# Nanobody variants against an archaeal (2Fe-2S)-binding protein

The target is a (2Fe-2S)-binding protein from Archaea, or possibly one domain of it: MAKVYIINDDKWVDVPDGENLGKLDGQSSILFACHEGVCGSCLSHIVEGKENLEEPSDYEKQMLEMMGASEDQRLLCITKIKGGEVKVKQ

The starting binder is a nanobody, numbered sequentially along its chain: EVQLVESGGGLVQAGGSLRLFCAASGFTVSDYTMAWLRQAPGKRREWVALIESDGGIHYADSVKDRFTISRDNAKNTVSLQMNSLKPEDTAIYFCARFRHEEEILWGQGTQVTVSS

Backbone model:
Amino acid sequence: MAKVYIINDDKWVDVPDGENLGKLDGQSSILFACHEGVCGSCLSHIVEGKENLEEPSDYEKQMLEMMGASEDQRLLCITKIKGGEVKVKQ
Amino acid sequence: EVQLVESGGGLVQAGGSLRLFCAASGFTVSDYTMAWLRQAPGKRREWVALIESDGGIHYADSVKDRFTISRDNAKNTVSLQMNSLKPEDTAIYFCARFRHEEEILWGQGTQVTVSS
């Protein structure tokens, strides 16, 4: 089981290894909406554990570029966690 | 072949209304997230409104309560009703098709110009 620390909520949420972080919808204060990476609601800072996330797909890179996202930001609704621990904040 | 064609753009005075249309061919709009995005001169393309395959609708804060996205599955079209238009809404409006991990399909865009 991978673990995601939600800095906004000061809590950990367990997710299966390899799972899409869109699974956090309804389990934290992190906002989700379209789940397609288009609206940017799930855009979040990866504070620690970036290496535990799969690299952004070409699709995600394109969306992040359109949004002008910082290098430390990911679209959680289309981001997979390989395992281990990650800390995120919105 | 898959294609999106936007129409309905034009010149309108501030406070006015326009309705944009997006005709899809080669695929079914209800199978995808369909969205309107816009690009003003010298600015990044930004999302405006979207409708998900399951019917979920979302708007950018800047257009919320003024714009309405809708889908007509019988005609395989997506529309954007734009009310209370402002000069800041001046842009090229693009219809686009999204599905996670699939190539984004873009229309050619339709110009909307809002005069003060």
């Amino acid at each position: 089981m991978a673990k995601v620390y939600i800095i906004n909520d000061d809590k950990w949420v367990d997710v299966p290894d390899g799972e899409n972080l869109g699974k956090l919808d309804g389990q934290s204060s992190i906002l989700f909406a379209c789940h397609e990476g288009v609206c940017g609601s799930c855009l979040s800072h990866i504070v620690e554990g970036k290496e535990n996330l799969e690299e952004p797909s070409d699709y995600e890179k394109q969306m992040l570029e359109m949004m002008g996202a910082s290098e430390d930001q990911r679209l959680l609704c289309i981001t997979k966690i390989k395992g281990g621990e990650v800390k995120v904040k919105q | 072949e898959v294609q999106l064609v936007e129409s309905g753009g034009g010149l309108v005075q501030a406070g006015g209304s326009l309705r944009l249309f997006c005709a899809a061919s080669g695929f079914t709009v209800s199978d995808y997230t369909m969205a309107w995005l816009r690009q003003a001169p010298g600015k990044r393309r930004e999302w405006v409104a979207l409708i998900e395959s399951d019917g979920g609708i979302h708007y950018a804060d800047s257009v919320k309560d003024r714009f309405t996205i809708s889908r007509d599955n019988a005609k395989n079209t997506v529309s954007l009703q734009m009310n209370s238009l402002k000069p800041e809404d001046t842009a090229i409006y693009f219809c686009a098709r999204f599905r996670h991990e699939e190539e984004i399909l873009w229309g050619q865009g339709t110009q909307v110009t809002v005069s003060s």

All structures and outcomes described here are computed, and none rests on a binding measurement.

## CDR3 and the target surface around Y59

With R99E/I104V, the binder is expected to bind much less tightly than the starting design, which serves as the parent until a variant improves on it. In the parent's CDR3, R99 only grazes target E36 and Y59, while I104 rests against the target's helical residues Y59 and M63. The variant cannot be placed reliably on the target, so its contacts are unknown. An acid near E36 could be repelled, but this pair alone cannot separate that effect from the shortening at 104.

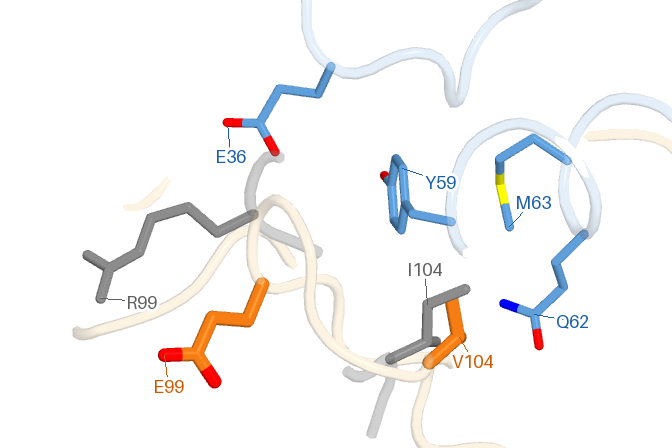
R99E/I104V beside target E36, Y59, Q62 and M63, with old side chains gray, new ones orange and target residues blue. In every panel, a dashed line is a polar contact in that particular model; the text counts only contacts that most of the models share.

I104W is a large predicted loss for binding. Tryptophan replaces the isoleucine lying against target Y59 and M63, and no dependable complex emerges. Since this is the only replacement, the likely explanation is that the space beside the helix cannot accommodate a broad, rigid indole.

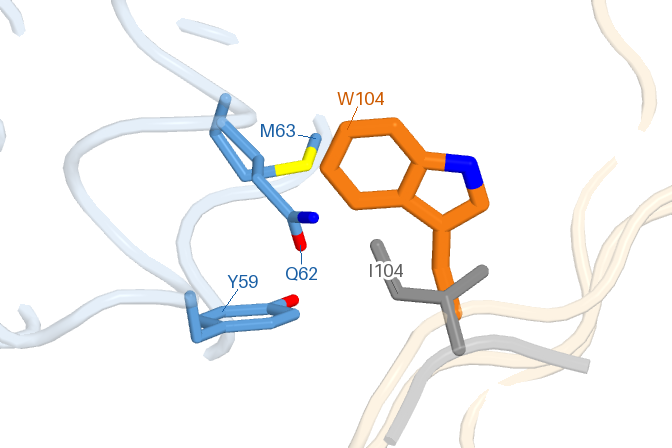
I104W beside target Y59, Q62 and M63.

Once the L50V/H100R variant is adopted, the modelled binder holds the target more loosely. In the parent, L50 of CDR2 covers target C34, V38 and C39. H100 of CDR3 touches target Y59 and I78 and hydrogen-bonds through its backbone to E36. The variant's position is uncertain. Valine may be too short to cover the cysteine-bearing loop, or arginine may fit poorly between Y59 and I78.

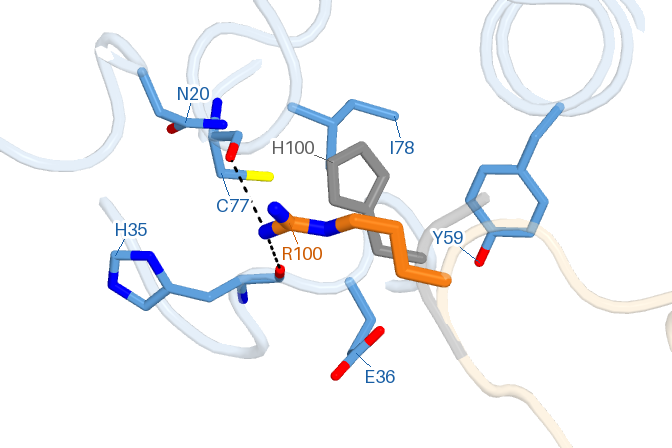
H100R among target H35, E36, Y59 and I78.

Incorporating I104V alone is predicted to leave affinity about where it is, and the parent is retained. Valine keeps the contact with target Y59 but no longer reaches M63, and binder H58 loses touch with target C34. A slightly smaller hydrophobic residue thus appears acceptable at 104. This also points to R99E, alone or in combination, as the source of the first variant's loss.

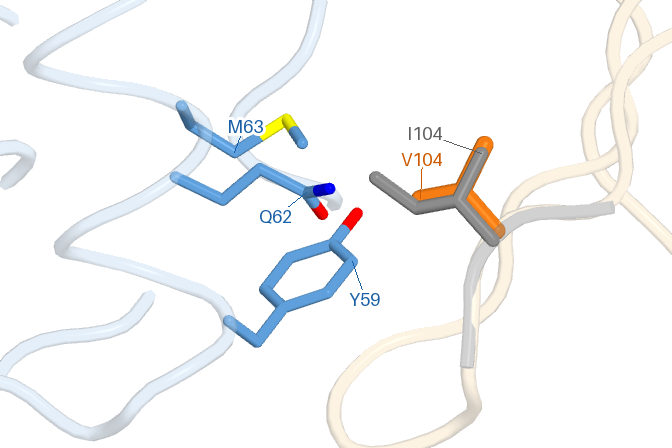
I104V beside target Y59, Q62 and M63.

Model output for T33G/I104F: impaired binding to the target. T33, in the binder's CDR1, makes only glancing contact with target E36 in the parent, and glycine removes its side chain altogether. Phenylalanine puts a ring where I104 meets Y59 and M63. Crowding would agree with the tryptophan result, but without a trustworthy complex, added flexibility in CDR1 remains just as plausible.

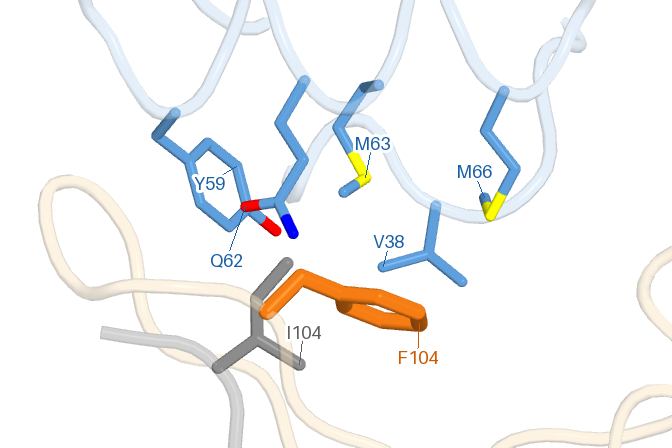
I104F near target Y59, Q62, M63 and M66.

With T33D/I104M, the binder is expected to bind far less tightly. Aspartate brings a negative charge close to target E36, and methionine substitutes a longer, more flexible chain for the isoleucine against Y59 and M63. No settled binding arrangement is found. Charge repulsion is a reasonable suspect, although neither replacement is isolated, and the starting design remains the parent.

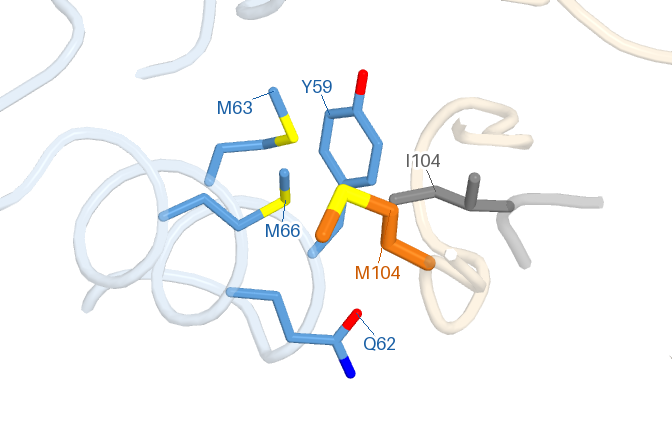
I104M near target Y59, Q62, M63 and M66.

## CDR2 at target C34

E52Q is a predicted gain for binding, and this variant becomes the parent. The CDR2 glutamate simply lies against target C34, whereas glutamine keeps that contact and adds a hydrogen bond to the C34 backbone. Nearby, target E36 gains a hydrogen bond with binder T33 and loses the one with the H100 backbone. An amide can donate a hydrogen bond where a carboxylate cannot, and it removes a negative charge near E36. Both properties probably suit this loop.

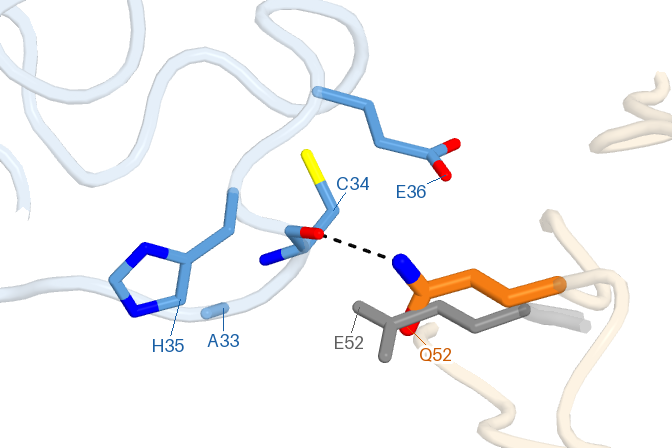
E52Q beside target A33, C34, H35 and E36.

Once Q52R/I104F is adopted, the binder is predicted to bind much more loosely. Arginine still touches target C34 but gives up the backbone hydrogen bond. Target E36 trades its hydrogen bond with T33 for simple contact and regains the bond with the H100 backbone, while binder H58 leaves C34. I104 contacts Q62 in this parent, and phenylalanine spreads over Y59, Q62 and M63. Broader contact with the helix therefore does not ensure a better design, perhaps because it comes here with a disturbed loop.

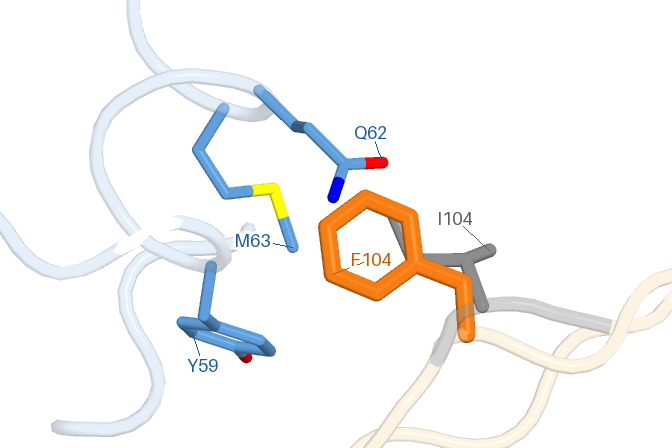
I104F beside target Y59, Q62 and M63.

## Binder position 98, between target V38 and the helix

Incorporating T33N/F98I is expected to reduce affinity sharply. The parent's T33 hydrogen-bonds to target E36, and F98 of CDR3 bridges V38 in the target loop to Y59 and M63 in the helix. Both interactions are put at risk, but the variant's placement is too doubtful to show which suffers.

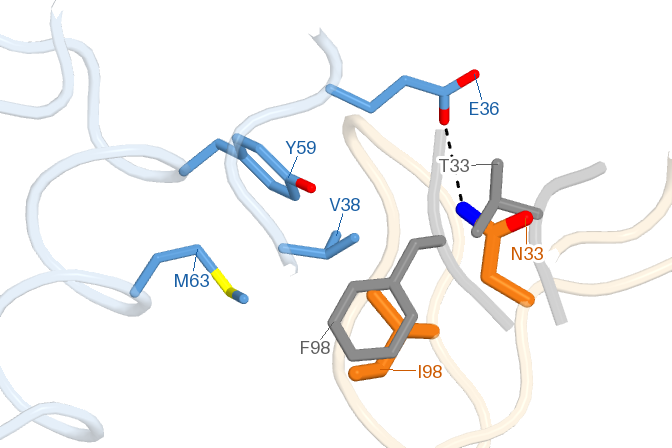
T33N/F98I near target E36, V38, Y59 and M63.

Model output for F98I alone: impaired binding to the target, though less severely than with T33N added. Isoleucine retains target V38 and Y59 but loses M63. Binder I104 picks up M63 and T33 settles against E36, while Q52 loses its close packing with C34. A side chain that branches near the backbone may be poorly shaped to reach M63 from position 98. The comparison also suggests that asparagine at 33 carries a cost of its own.

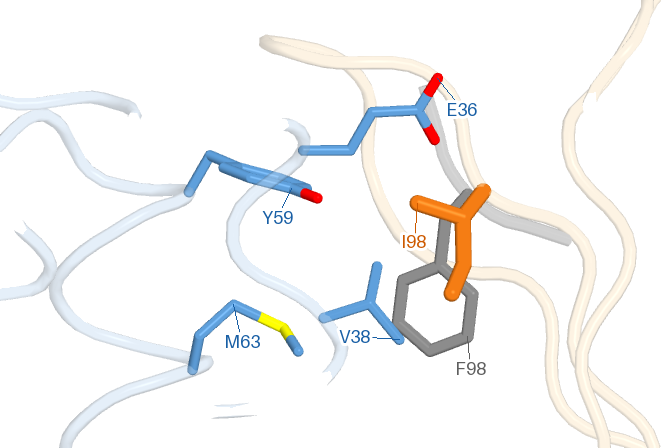
F98I near target E36, V38, Y59 and M63.

With F98D/I104V, the binder is expected to bind much less tightly, so the E52Q variant stays the parent. Aspartate replaces the ring that covers target V38, Y59 and M63, valine shortens the residue next to Q62, and no credible complex results. Because I104V was tolerated earlier, albeit in a different parent, the likelier cause is a charge forced into hydrophobic surroundings.

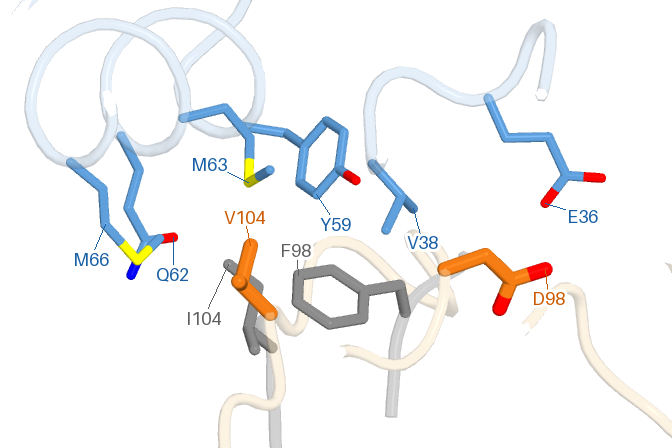
F98D/I104V near target V38, Y59, Q62 and M63.

## CDR2 and CDR3 around the target loop from A33 to E36

H58Y/H100P is a large predicted gain for binding, and both replacements pass into the new parent. In CDR2, tyrosine preserves the histidine's contacts with target A33 and C34 and adds a hydrogen bond to the A33 backbone, plausibly through its longer reach. In CDR3, H100 lies against Y59 and I78, whereas proline lies against E36 and Y59 and may stiffen the binder loop. Binder Q52 loses its packing against C34 but remains hydrogen-bonded there. The benefit cannot be divided between the two replacements.

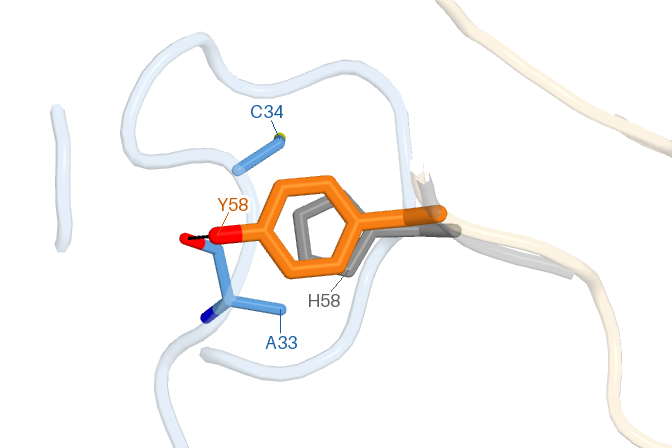
H58Y beside target A33 and C34.

Once V29I/Q52K is adopted, the modelled binder binds the target about as before, and the variant is not carried forward. Neither valine nor isoleucine at CDR1 position 29 makes lasting contact with the target. In this parent, Q52 hydrogen-bonds to both the C34 backbone and E36. Lysine keeps the backbone bond and lies against C34 and E36, but forms no salt bridge. The exchange appears roughly even.

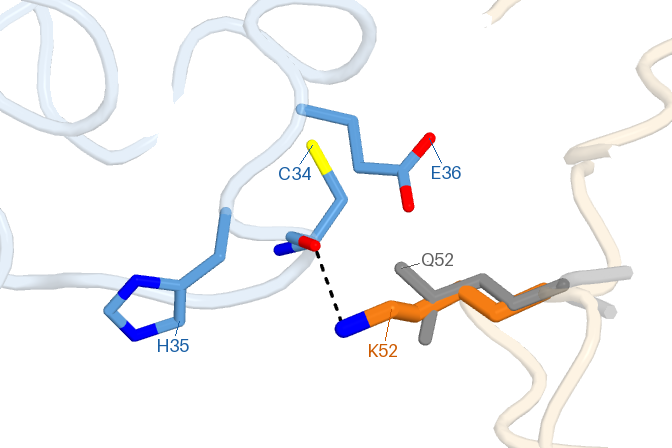
Q52K beside target C34, H35 and E36.

Incorporating P100W/E101V is predicted to reduce affinity greatly. The compact proline against target E36 and Y59 gives way to the largest side chain, and E101, which only brushes S57 and Y59, becomes hydrophobic. The resulting complex is too uncertain to interpret. Crowding at 100 or a changed CDR3 conformation could be responsible, and a contribution from E101V cannot be excluded.

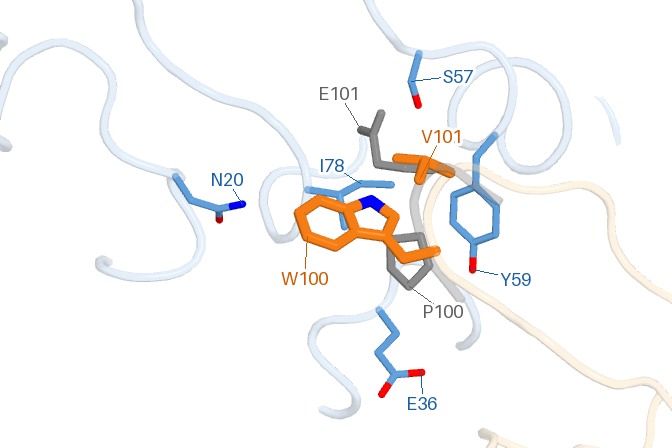
P100W/E101V near target E36, S57, Y59 and I78.

Model output for Q52K/F98L: improved binding to the target, which makes this variant the parent. Lysine again holds the C34 backbone, and it now forms a salt bridge with target E36 in place of glutamine's hydrogen bond. Binder T33 also comes to rest against E36. Leucine gives up V38 but keeps Y59 and M63, the latter being the contact that isoleucine lost. Since Q52K brought no gain alongside V29I, leucine may help directly or may let lysine meet E36 more favorably. Neither is tested alone.

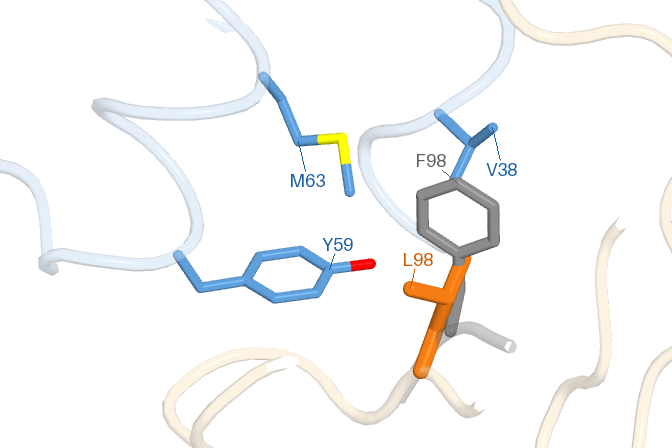
F98L beside target V38, Y59 and M63.

With L98Y/P100R, the binder is expected to bind far less tightly, and the parent stands. L98 lies against target Y59 and M63, and P100 against E36, Y59 and I78. Both replacements add bulk and polarity, and the variant cannot be positioned with confidence. Phenylalanine fitted at 98 in earlier parents, so suspicion falls on the tyrosine hydroxyl or on the arginine, which also featured in an earlier loss.

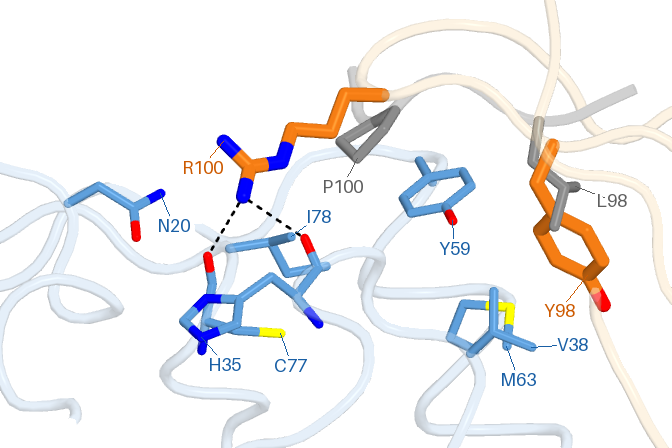
L98Y/P100R near target V38, Y59, M63 and I78.

## The interface as a whole

The best design carries E52K/H58Y/F98L/H100P. It has a confidently modelled interface and is predicted to bind far better than the starting nanobody.

Its sequence is: EVQLVESGGGLVQAGGSLRLFCAASGFTVSDYTMAWLRQAPGKRREWVALIKSDGGIYYADSVKDRFTISRDNAKNTVSLQMNSLKPEDTAIYFCARLRPEEEILWGQGTQVTVSS

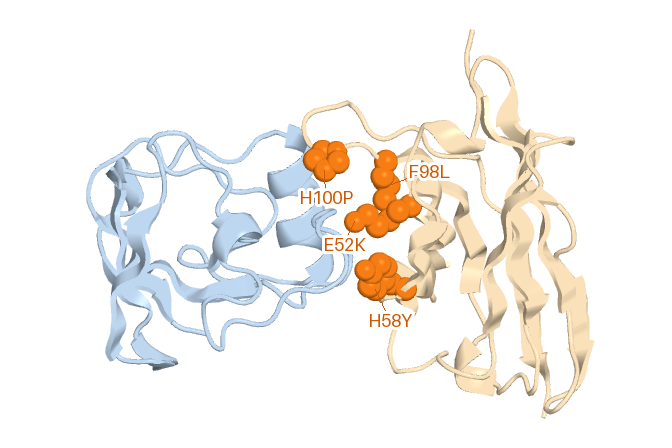
The final complex, with the target pale blue, the binder pale orange and side chains that differ from the start as orange spheres.

Along the target loop from A33 to E36, the predictions favor hydrogen-bond donors. Binder Y58 engages the A33 backbone, glutamine or lysine at 52 engages the C34 backbone, and E36 is met by T33 and, in the best design, a salt bridge from K52. Acids near E36 are best avoided, as is suggested by E52Q and by the variants carrying T33D or R99E. Positive charge alone seems insufficient, since the variant with R52 fares poorly.

Against target Y59 and M63, the predictions favor hydrophobic side chains of the right shape: leucine or phenylalanine at 98, and isoleucine or valine at 104. Proline at 100, introduced together with Y58, suits the site between E36, Y59 and I78. Isoleucine at 98 and tryptophan at 104 are disfavored on their own. Aspartate or tyrosine at 98, arginine or tryptophan at 100, and phenylalanine or methionine at 104 appear only in unfavorable pairs, so the case against them is less direct.

The rest of the modelled interface comes from residues that remain as they began. Binder L50 and framework W47 cover target C34, V38 and C39 between them, L37, R45 and W106 surround target M66, and R44 hydrogen-bonds to the E65 backbone. Binder E101 remains close to the like-charged target E54, and whether removing that charge alone would help is untested. Overall, the predictions favor a binder that offers donors and a well-placed lysine to the loop, and moderately sized hydrophobic residues to the helix.